How does a small protein grip a helical surface that offers so little to hold? The target, a DUF3077 domain-containing protein from Pseudomonas, presents a face rich in alanine, valine and leucine, with only occasional polar side chains. The binder is a 65-residue minibinder that lays two helices along it. Every structure and binding outcome here is predicted by computation, with no experimental measurement behind it.

Target sequence: MDKPVPAPPASELQFFTTTPDLSFEDALAHASSVLRCAAVAAQMAGDRLEGTSRTLVLSVMHLVDMASVMVDRSLECMQPS

Starting binder: MKSIIEQIKELISPLADLLSEIAKANEDSPDGEEVLAEISVAKPKLYEVEPLLSIVIAIEREAKN

A model of the two together, with the target as the first chain:
């Protein structure tokens, strides 16, 4: 019992054949990353604008960034159980 | 009731449309080509997210059953 071999039991309890769990985490993590990239691109567009157009594009950037945060929180809620 | 993920997915198209309208509104501005270039990066990334969220939604619905 003294070998700190990682507990394959935890992995085996997940039933590695359950593709939905792996796809679920991968999809959320990827979505969060892509949303952040979209927010950066929107910010760069907004930084080149003035007036109302700037305000609207930066608002889009903020909404996309919030969406990425919400995706991250959803991922956290689903993993620790 | 709609999950948070479904709500985010429903916002993608309106946000992408808004970016397109802003690019059109500024196409003749001094920086119009650069604005279009940046928006042309942002829009495909927003649309790339949709199928990812659809996978999550499908899994959520399976878990309900």
């Amino acid at each position: 019992m003294d070998k700190p071999v990682p507990a394959p039991p935890a992995s085996e309890l997940q039933f590695f054949t359950t593709t939905p769990d792996l796809s679920f985490e991968d999809a959320l993590a990827h979505a969060s990353s892509v949303l952040r990239c979209a927010a950066v691109a929107a910010q760069m567009a907004g930084d080149r604008l003035e007036g109302t157009s700037r305000t609207l594009v930066l608002s889009v950037m903020h909404l996309v960034d919030m969406a990425s945060v919400m995706v991250d929180r959803s991922l956290e809620c689903m993993q620790p159980s | 009731m709609k999950s948070i993920i479904e709500q985010i997915k429903e916002l993608i198209s309106p946000l992408a449309d808004l970016l397109s309208e802003i690019a059109k509104a500024n196409e003749d501005s001094p920086d119009g080509e650069e604005v279009l270039a940046e928006i042309s990066v942002a829009k495909p990334k927003l649309y790339e997210v949709e199928p990812l969220l659809s996978i999550v939604i499908a899994i959520e619905r399976e878990a309900k059953n």

All changes are made in the binder. Each design is built from, and compared with, the best so far, called the working design.

What happens with p.Leu19Trp + p.Leu52Tyr, which put an aromatic ring on each helix?

Prediction: Binding is greatly reduced, and the starting binder remains the working design. Leu19 originally rests on target Val57 and Val60, and Leu52 on target His30 and Ala31. The variant cannot be placed reliably, so its contacts are unknown. Either ring may be too bulky for the space between the helices.

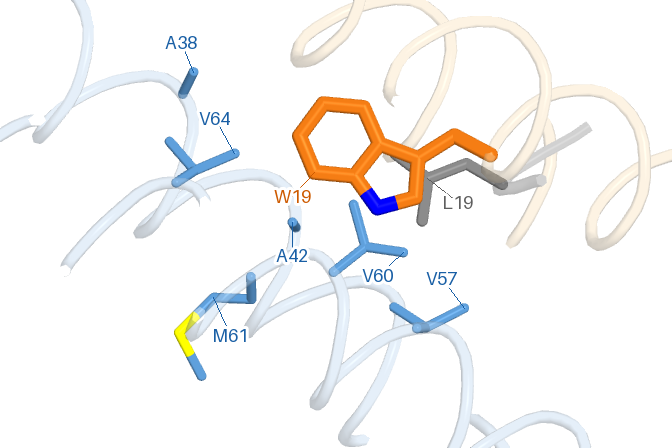
The p.Leu19Trp change near target Val57, Val60 and Val64, with the old side chain gray, the new one orange and target residues blue. In every panel, a dashed line is a polar contact in that particular model; only those that persist from model to model count as bonds in the text.

How does the binder respond to p.Leu11Phe + p.Glu38Asp?

Prediction: Binding is improved, and both changes are carried forward. In the second helix, Asp38 keeps the glutamate's contacts with target Met44 and Ala45, while adding a hydrogen bond to the Ala45 backbone and a salt bridge to target Arg48. The shorter side chain seems to position its charge better. Position 11 makes no consistent target contact before or after, although its contribution cannot be excluded.

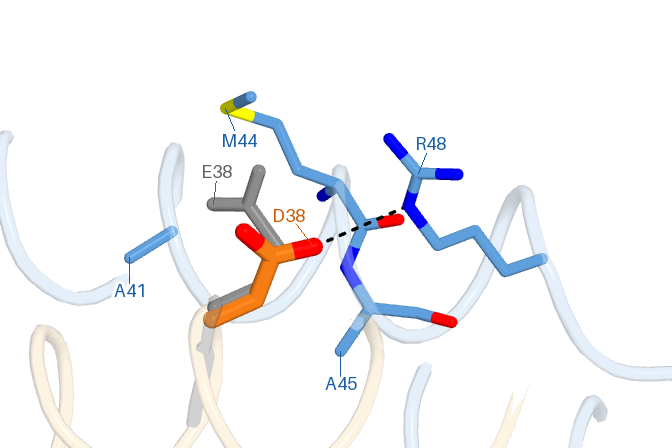
The p.Glu38Asp change beside target Met44, Ala45 and Arg48.

What follows from p.Leu19Gln + p.Ile59Leu, a polar substitution paired with a swap of isomers?

Prediction: Binding is sharply reduced, so neither change is kept. In the working design, Leu19 meets target Val60 and Ile59 meets target Phe24; the variant has no dependable binding position. Burying an amide against valine could be costly, but the change at 59 may also matter.

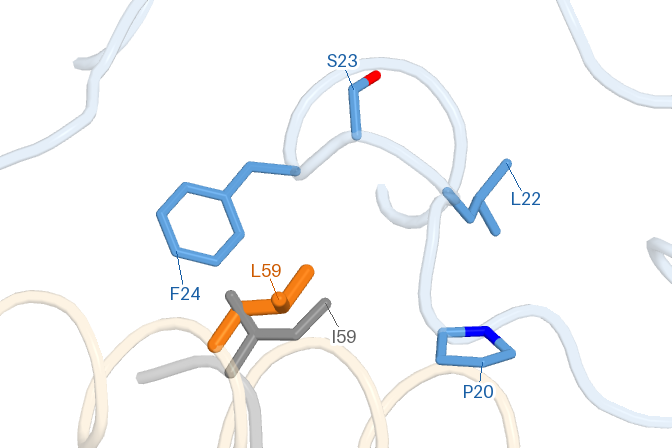
The p.Ile59Leu change near target Pro20, Ser23 and Phe24.

And p.Leu53Tyr + p.Glu60Ser, both late in the second helix?

Prediction: The pair greatly reduces binding and is dropped. Leu53 only grazes target Ala31, while Glu60 lies against target Met78. No trustworthy complex emerges after the changes. Tyrosine might crowd the interface and serine might weaken the helix, but these sparse contacts do not settle the cause.

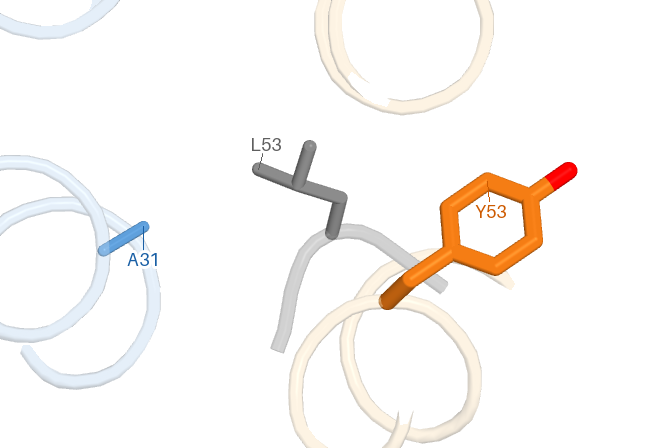
The p.Leu53Tyr change near target Ala31.

What does the second helix make of p.Val49Ala + p.Leu52Asp?

Prediction: Binding is improved, giving a new working design. Position 49 moves from target Val34 and Leu35 to target Ala31 and Leu35. Asp52 keeps the leucine's contacts with target His30 and Ala31, reaches Ala27, and forms a hydrogen bond with His30. Binder Ile22 also gains contact with target Ser53, and binder Leu53 settles against target Ala31. A smaller side chain may let the helix approach more closely while the carboxylate finds a polar partner, though the effects cannot be separated.

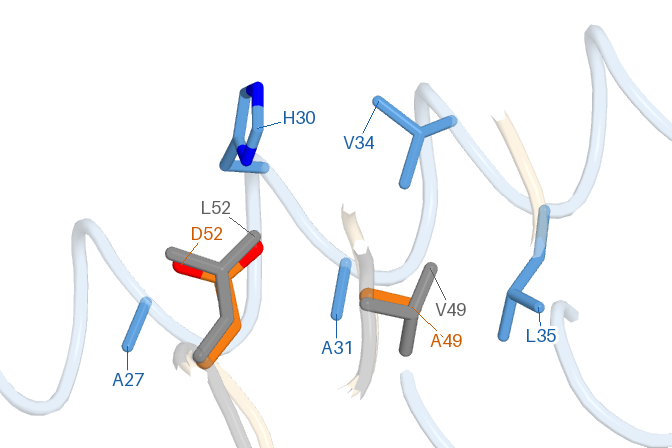
The p.Leu52Asp and p.Val49Ala changes facing target Ala27, His30, Ala31, Val34 and Leu35.

Where does p.Leu15Asn + p.Lys64Ala lead?

Prediction: Binding is much reduced, and the working design stands. Leu15, midway along the first helix, covers target Val60 and Leu63, whereas Lys64 has no regular target partner. The variant's placement is uncertain. Asparagine is the likelier cause, since it is short, polar and poorly suited to the middle of a helix.

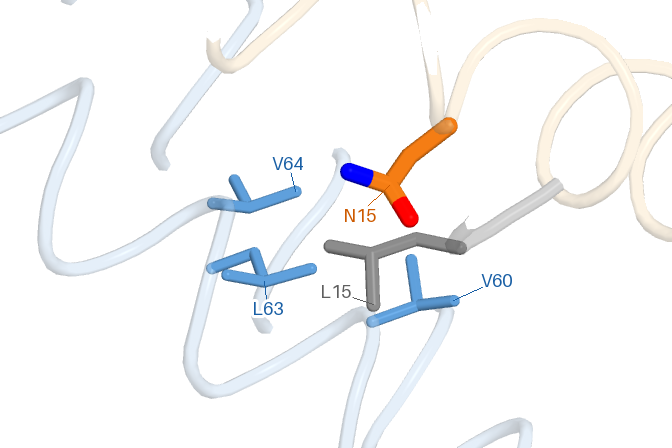
The p.Leu15Asn change beside target Val60, Leu63 and Val64.

What about p.Ile8Leu + p.Ile22Leu + p.Leu46Ala, which are all nonpolar exchanges?

Prediction: Binding is heavily reduced, and all three are set aside. Beforehand, Ile8 touches target Ala67, Ile22 touches target Ser53, Leu56 and Val57, and Leu46 spans target Ala38 and Val64. Afterward, the binder cannot be positioned with confidence. Alanine at 46 could leave a cavity, though either isomer swap might contribute.

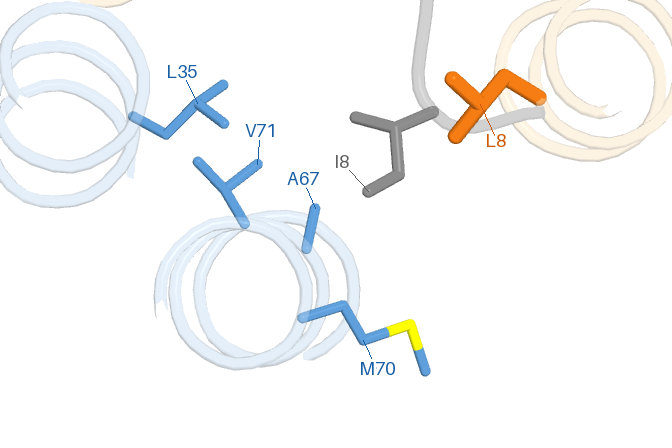
The p.Ile8Leu change, overlaid on the working design's pose, near target Ala67, Met70 and Val71.

How does p.Ile8Met + p.Val35Ile + p.Val41Glu fare?

Prediction: This design also shows greatly reduced binding and is not adopted. The original Ile8 meets target Ala67, Val35 meets target Arg48 and Leu49, and Val41 meets target Ala41. No reliable arrangement shows what replaces these contacts. A charge facing alanine may be unfavorable, and the other changes may disturb a close fit.

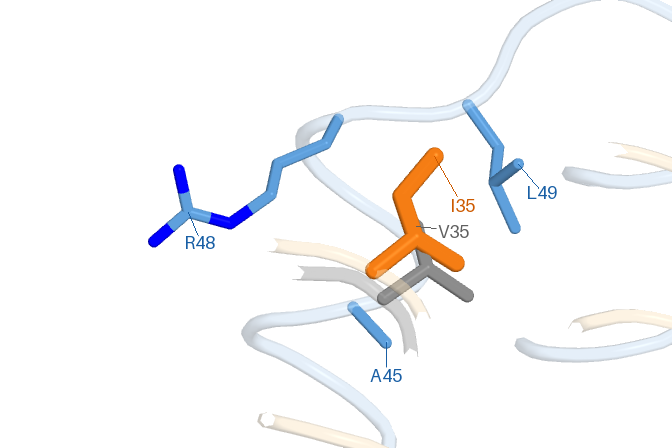
The p.Val35Ile change near target Ala45, Arg48 and Leu49.

What is the effect of p.Leu19Gly + p.Glu48Gln, which remove a side chain and a charge?

Prediction: Binding is sharply reduced, leaving the working design as it is. Leu19 lies on target Val57 and Val60, and Glu48 on target Val34; the variant's position is unresolved. Glycine offers no side chain for packing and destabilizes helices. Large, polar and tiny replacements at 19 now all accompany losses, suggesting that leucine suits it, although none is tested alone.

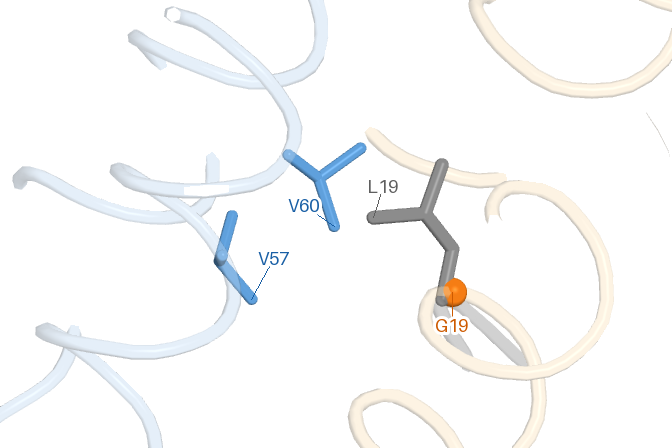
The p.Leu19Gly change, overlaid on the working design's pose, opposite target Val57 and Val60.

What comes of p.Ile8Leu + p.Tyr47Lys + p.Asp52Phe?

Prediction: Binding is reduced, and the changes are discarded. Position 8 still touches target Ala67, and 47 still has no steady target contact. Phe52 meets target Ala27 and His30 but loses the aspartate's contact with Ala31 and its hydrogen bond to His30, which now bonds to binder Glu48. Binder Leu18 also leaves target Val60, and binder Leu46 leaves target Ala38. The ring may hold the helices apart, consistent with the earlier tyrosine result.

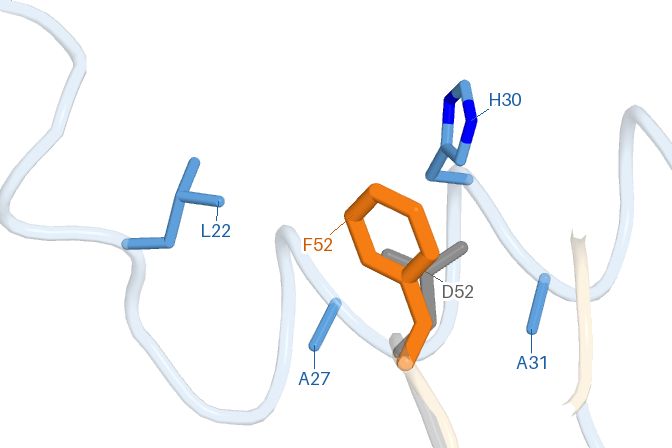
The p.Asp52Phe change beside target Ala27, His30 and Ala31.

What happens when p.Glu34Ala + p.Ile59Val shorten side chains at opposite ends of the second helix?

Prediction: Binding is essentially unchanged, so the working design stays. Ala34 still touches target Arg48 but cannot make the glutamate's salt bridge, and Val59 meets target Phe24 as isoleucine does. That salt bridge appears dispensable, perhaps because binder Asp38 is available to pair with the same arginine.

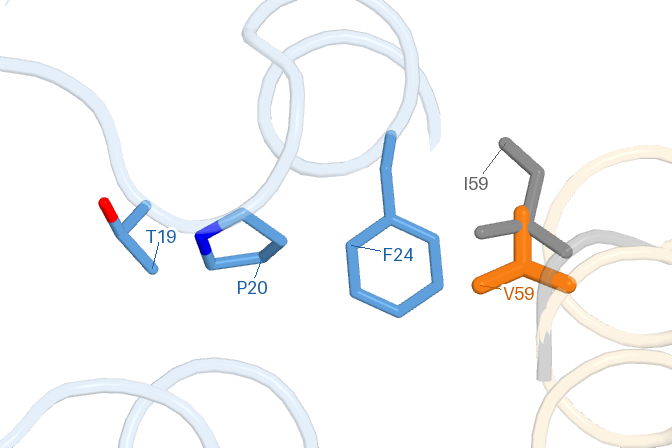
The p.Ile59Val change near target Thr19, Pro20 and Phe24.

How does p.Ile22Leu + p.Val56Ala compare?

Prediction: Binding is improved, and this becomes the working design. Both positions keep their partners: target Ser53, Leu56 and Val57 for 22, and target Phe24 and Leu28 for 56. Elsewhere, binder Ile5 reaches target Leu28, Ile59 reaches target Ser23, and Asp52 gains a hydrogen bond to the backbone of target Ala31, while Leu19 loses target Val57. Both new residues favor helices more than their beta-branched predecessors, and alanine may allow closer seating. Leucine at 22 is evidently tolerated here, despite appearing in an earlier loss.

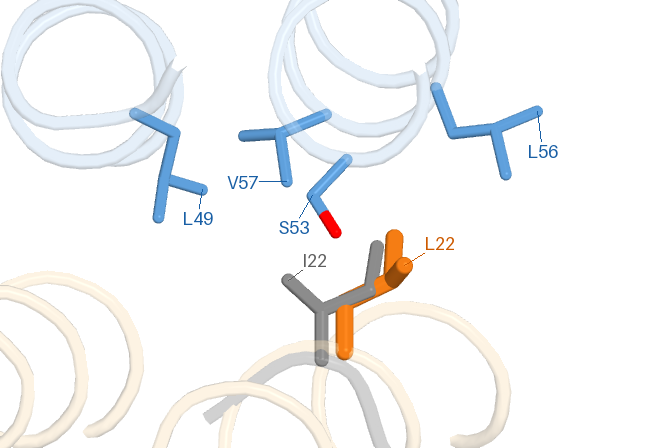
The p.Ile22Leu change among target Leu49, Ser53, Leu56 and Val57.

What do the amides of p.Leu15Gln + p.Asp31Asn do?

Prediction: Binding remains about the same, and neither is retained. Gln15 keeps target Val60 but loses Leu63. In the binder's loop, Asp31 only brushes target Arg48, whereas Asn31 rests against it and hydrogen-bonds to its backbone. Binder Ile5, Ile8 and Ile12 gain target Phe24, Val71 and Leu35, respectively. Gains may offset the loss, and glutamine's greater length and helix preference may explain why position 15 seems to accept it better than asparagine.

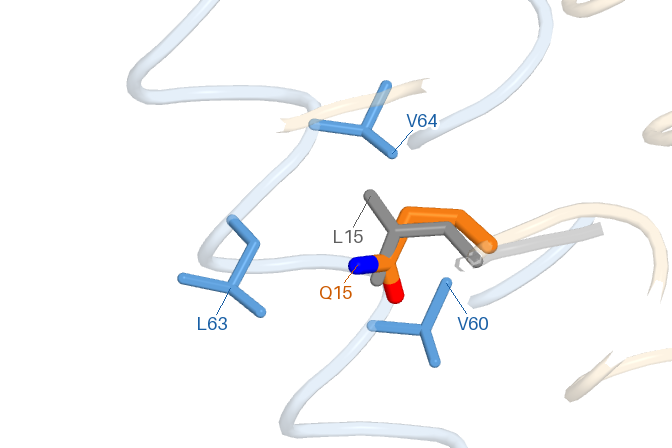
The p.Leu15Gln change beside target Val60, Leu63 and Val64.

What if p.Leu22Lys + p.Leu46Arg put a positive charge on each helix?

Prediction: A large reduction in binding rules this design out. Leu22 sits against target Ser53, Leu56 and Val57, and Leu46 against target Ala38 and Val64. The charged variant finds no convincing placement. Neither patch offers an acidic partner, so burying these charges would probably cost more than it returns.

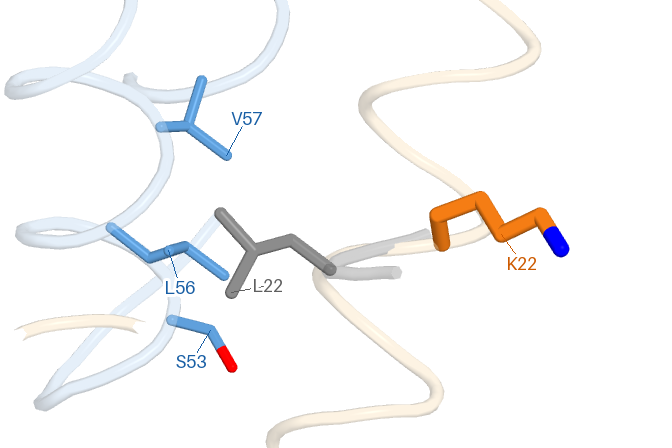
The p.Leu22Lys change facing target Ser53, Leu56 and Val57.

And p.Asn26Leu + p.Ala42Val, which add hydrophobic bulk?

Prediction: Binding is greatly reduced, and the working design is kept. Asn26 touches target Leu49 and hydrogen-bonds to target Ser53, while binder Ala42 nestles against target Ala38 and Ala41. The variant's contacts cannot be established. Leucine cannot make that hydrogen bond, and valine may be too large where alanines meet.

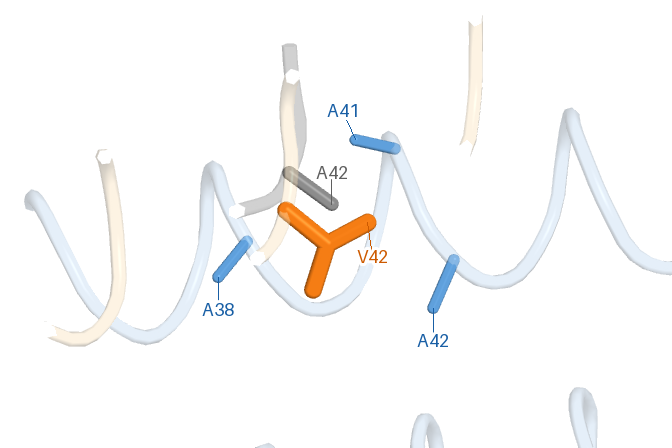
The binder's p.Ala42Val change opposite target Ala38, Ala41 and Ala42.

What results from p.Ile5Val + p.Lys45Phe?

Prediction: Binding is effectively unchanged, and the pair is not carried forward. Val5 retains target Leu28 but loses the isoleucine's reach to Val71 and Ser74. Phe45 covers target Val34, Cys37 and Ala38 just as lysine does, and binder Glu48 gains target His30. Lysine's hydrocarbon stem may already supply the packing needed at 45.

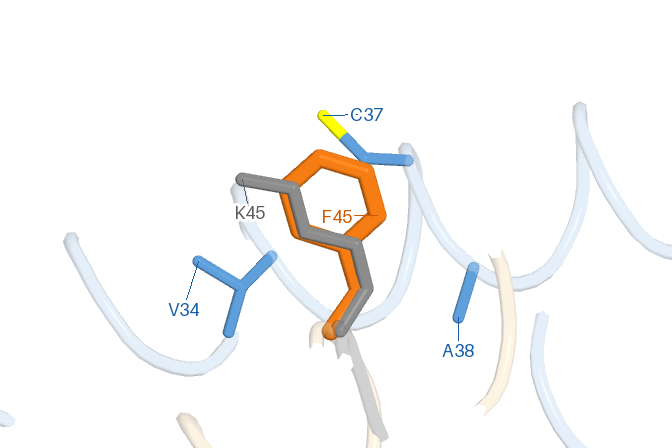
The p.Lys45Phe change beside target Val34, Cys37 and Ala38.

How do the conservative swaps p.Ile5Val + p.Ile8Leu + p.Val35Ile combine?

Prediction: Together they strongly reduce binding and are rejected. Ile5 ordinarily meets target Leu28, Val71 and Ser74, Ile8 meets target Ala67, and Val35 meets target Arg48 and Leu49. The variant has no reliable bound arrangement. Since Val5 appears in a neutral design, suspicion falls more on 8 and 35, where shape may matter as much as hydrophobicity.

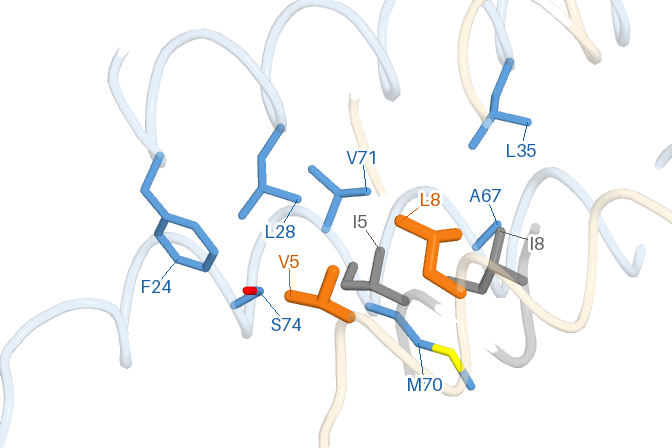
The p.Ile8Leu and p.Ile5Val changes near target Leu28, Ala67, Val71 and Ser74.

What happens when p.Val35Ile + p.Val41Phe enlarge two valines in the second helix?

Prediction: Binding is greatly reduced, so both valines stay. Yet Ile35 keeps target Arg48 and Leu49, and Phe41 keeps target Ala41. Binder Ile5 even gains target Phe24, and Glu34 forms a salt bridge with target Arg48. The contacts do not explain the loss, although every design containing Ile35 fares badly.

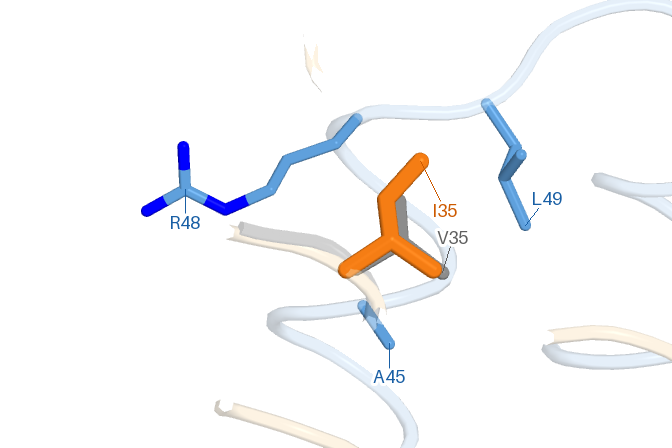
The p.Val35Ile change beside target Ala45, Arg48 and Leu49.

What is the outcome of p.Ile5Leu + p.Pro51Asp + p.Asn65Gln?

Prediction: Binding is improved, and all three changes are kept. Leu5 retains target Leu28 and trades Val71 and Ser74 for Phe24. Binder Ile8 shifts from target Ala67 to Val71, and Phe11 now engages target Leu63 and Ala67. Binder Ile4 loses target Met70, and binder Ala42 loses target Ala41. Positions 51 and 65 have no consistent target contact before or after. The first helix seems to resettle, while removing proline may steady the second; no single change can be credited.

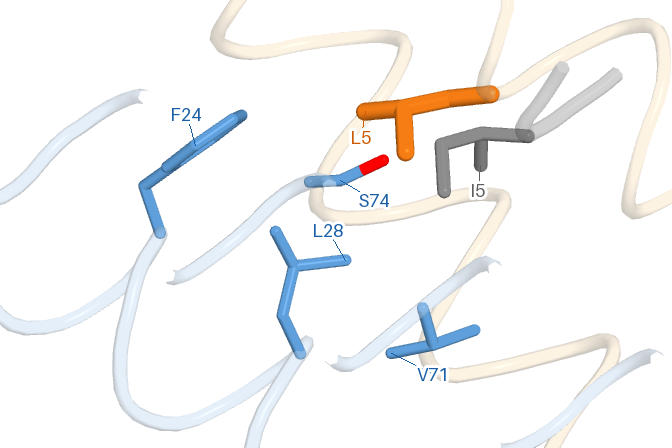
The p.Ile5Leu change among target Phe24, Leu28, Val71 and Ser74.

This design is the best overall, with a confidently modelled interface and predicted binding greatly improved over the start.

Final binder: MKSILEQIKEFISPLADLLSELAKANEDSPDGEEVLADISVAKPKLYEAEDDLSIAIAIEREAKQ

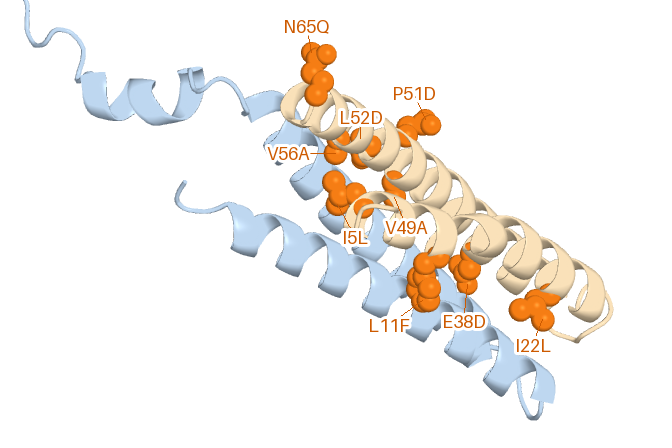
The final complex, with the target pale blue, the binder pale orange and side chains that differ from the start as orange spheres.

What, then, does this target want? The predictions favor a hydrophobic stripe on the binder's first helix: Leu5 against target Phe24 and Leu28; Ile8, Phe11 and Ile12 around target Ala67, Met70 and Val71; and Leu15, Leu18, Leu19 and Leu22 along the stretch from target Leu56 to Val64. On the second helix, they favor compact residues where the fit seems close, namely Val35, Val41, Ala42, Ala49 and Ala56, with Leu46 reaching target Ala38 and Val64. Polar groups are favored where they have partners: Asn26 with target Ser53, Asp38 with target Arg48 and the Ala45 backbone, and Asp52 with target His30 and the Ala31 backbone.

Because the changes come in combinations, the cautions are inferences. The predictions argue against aromatic rings at binder position 52, charges at 22 or 46, extra bulk at 35, 41 or 42, and replacing Ile8 or Leu19. Positions 34 and 45 appear more forgiving. Overall, they favor nonpolar side chains sized to the available space, with short polar ones placed where the target can answer them.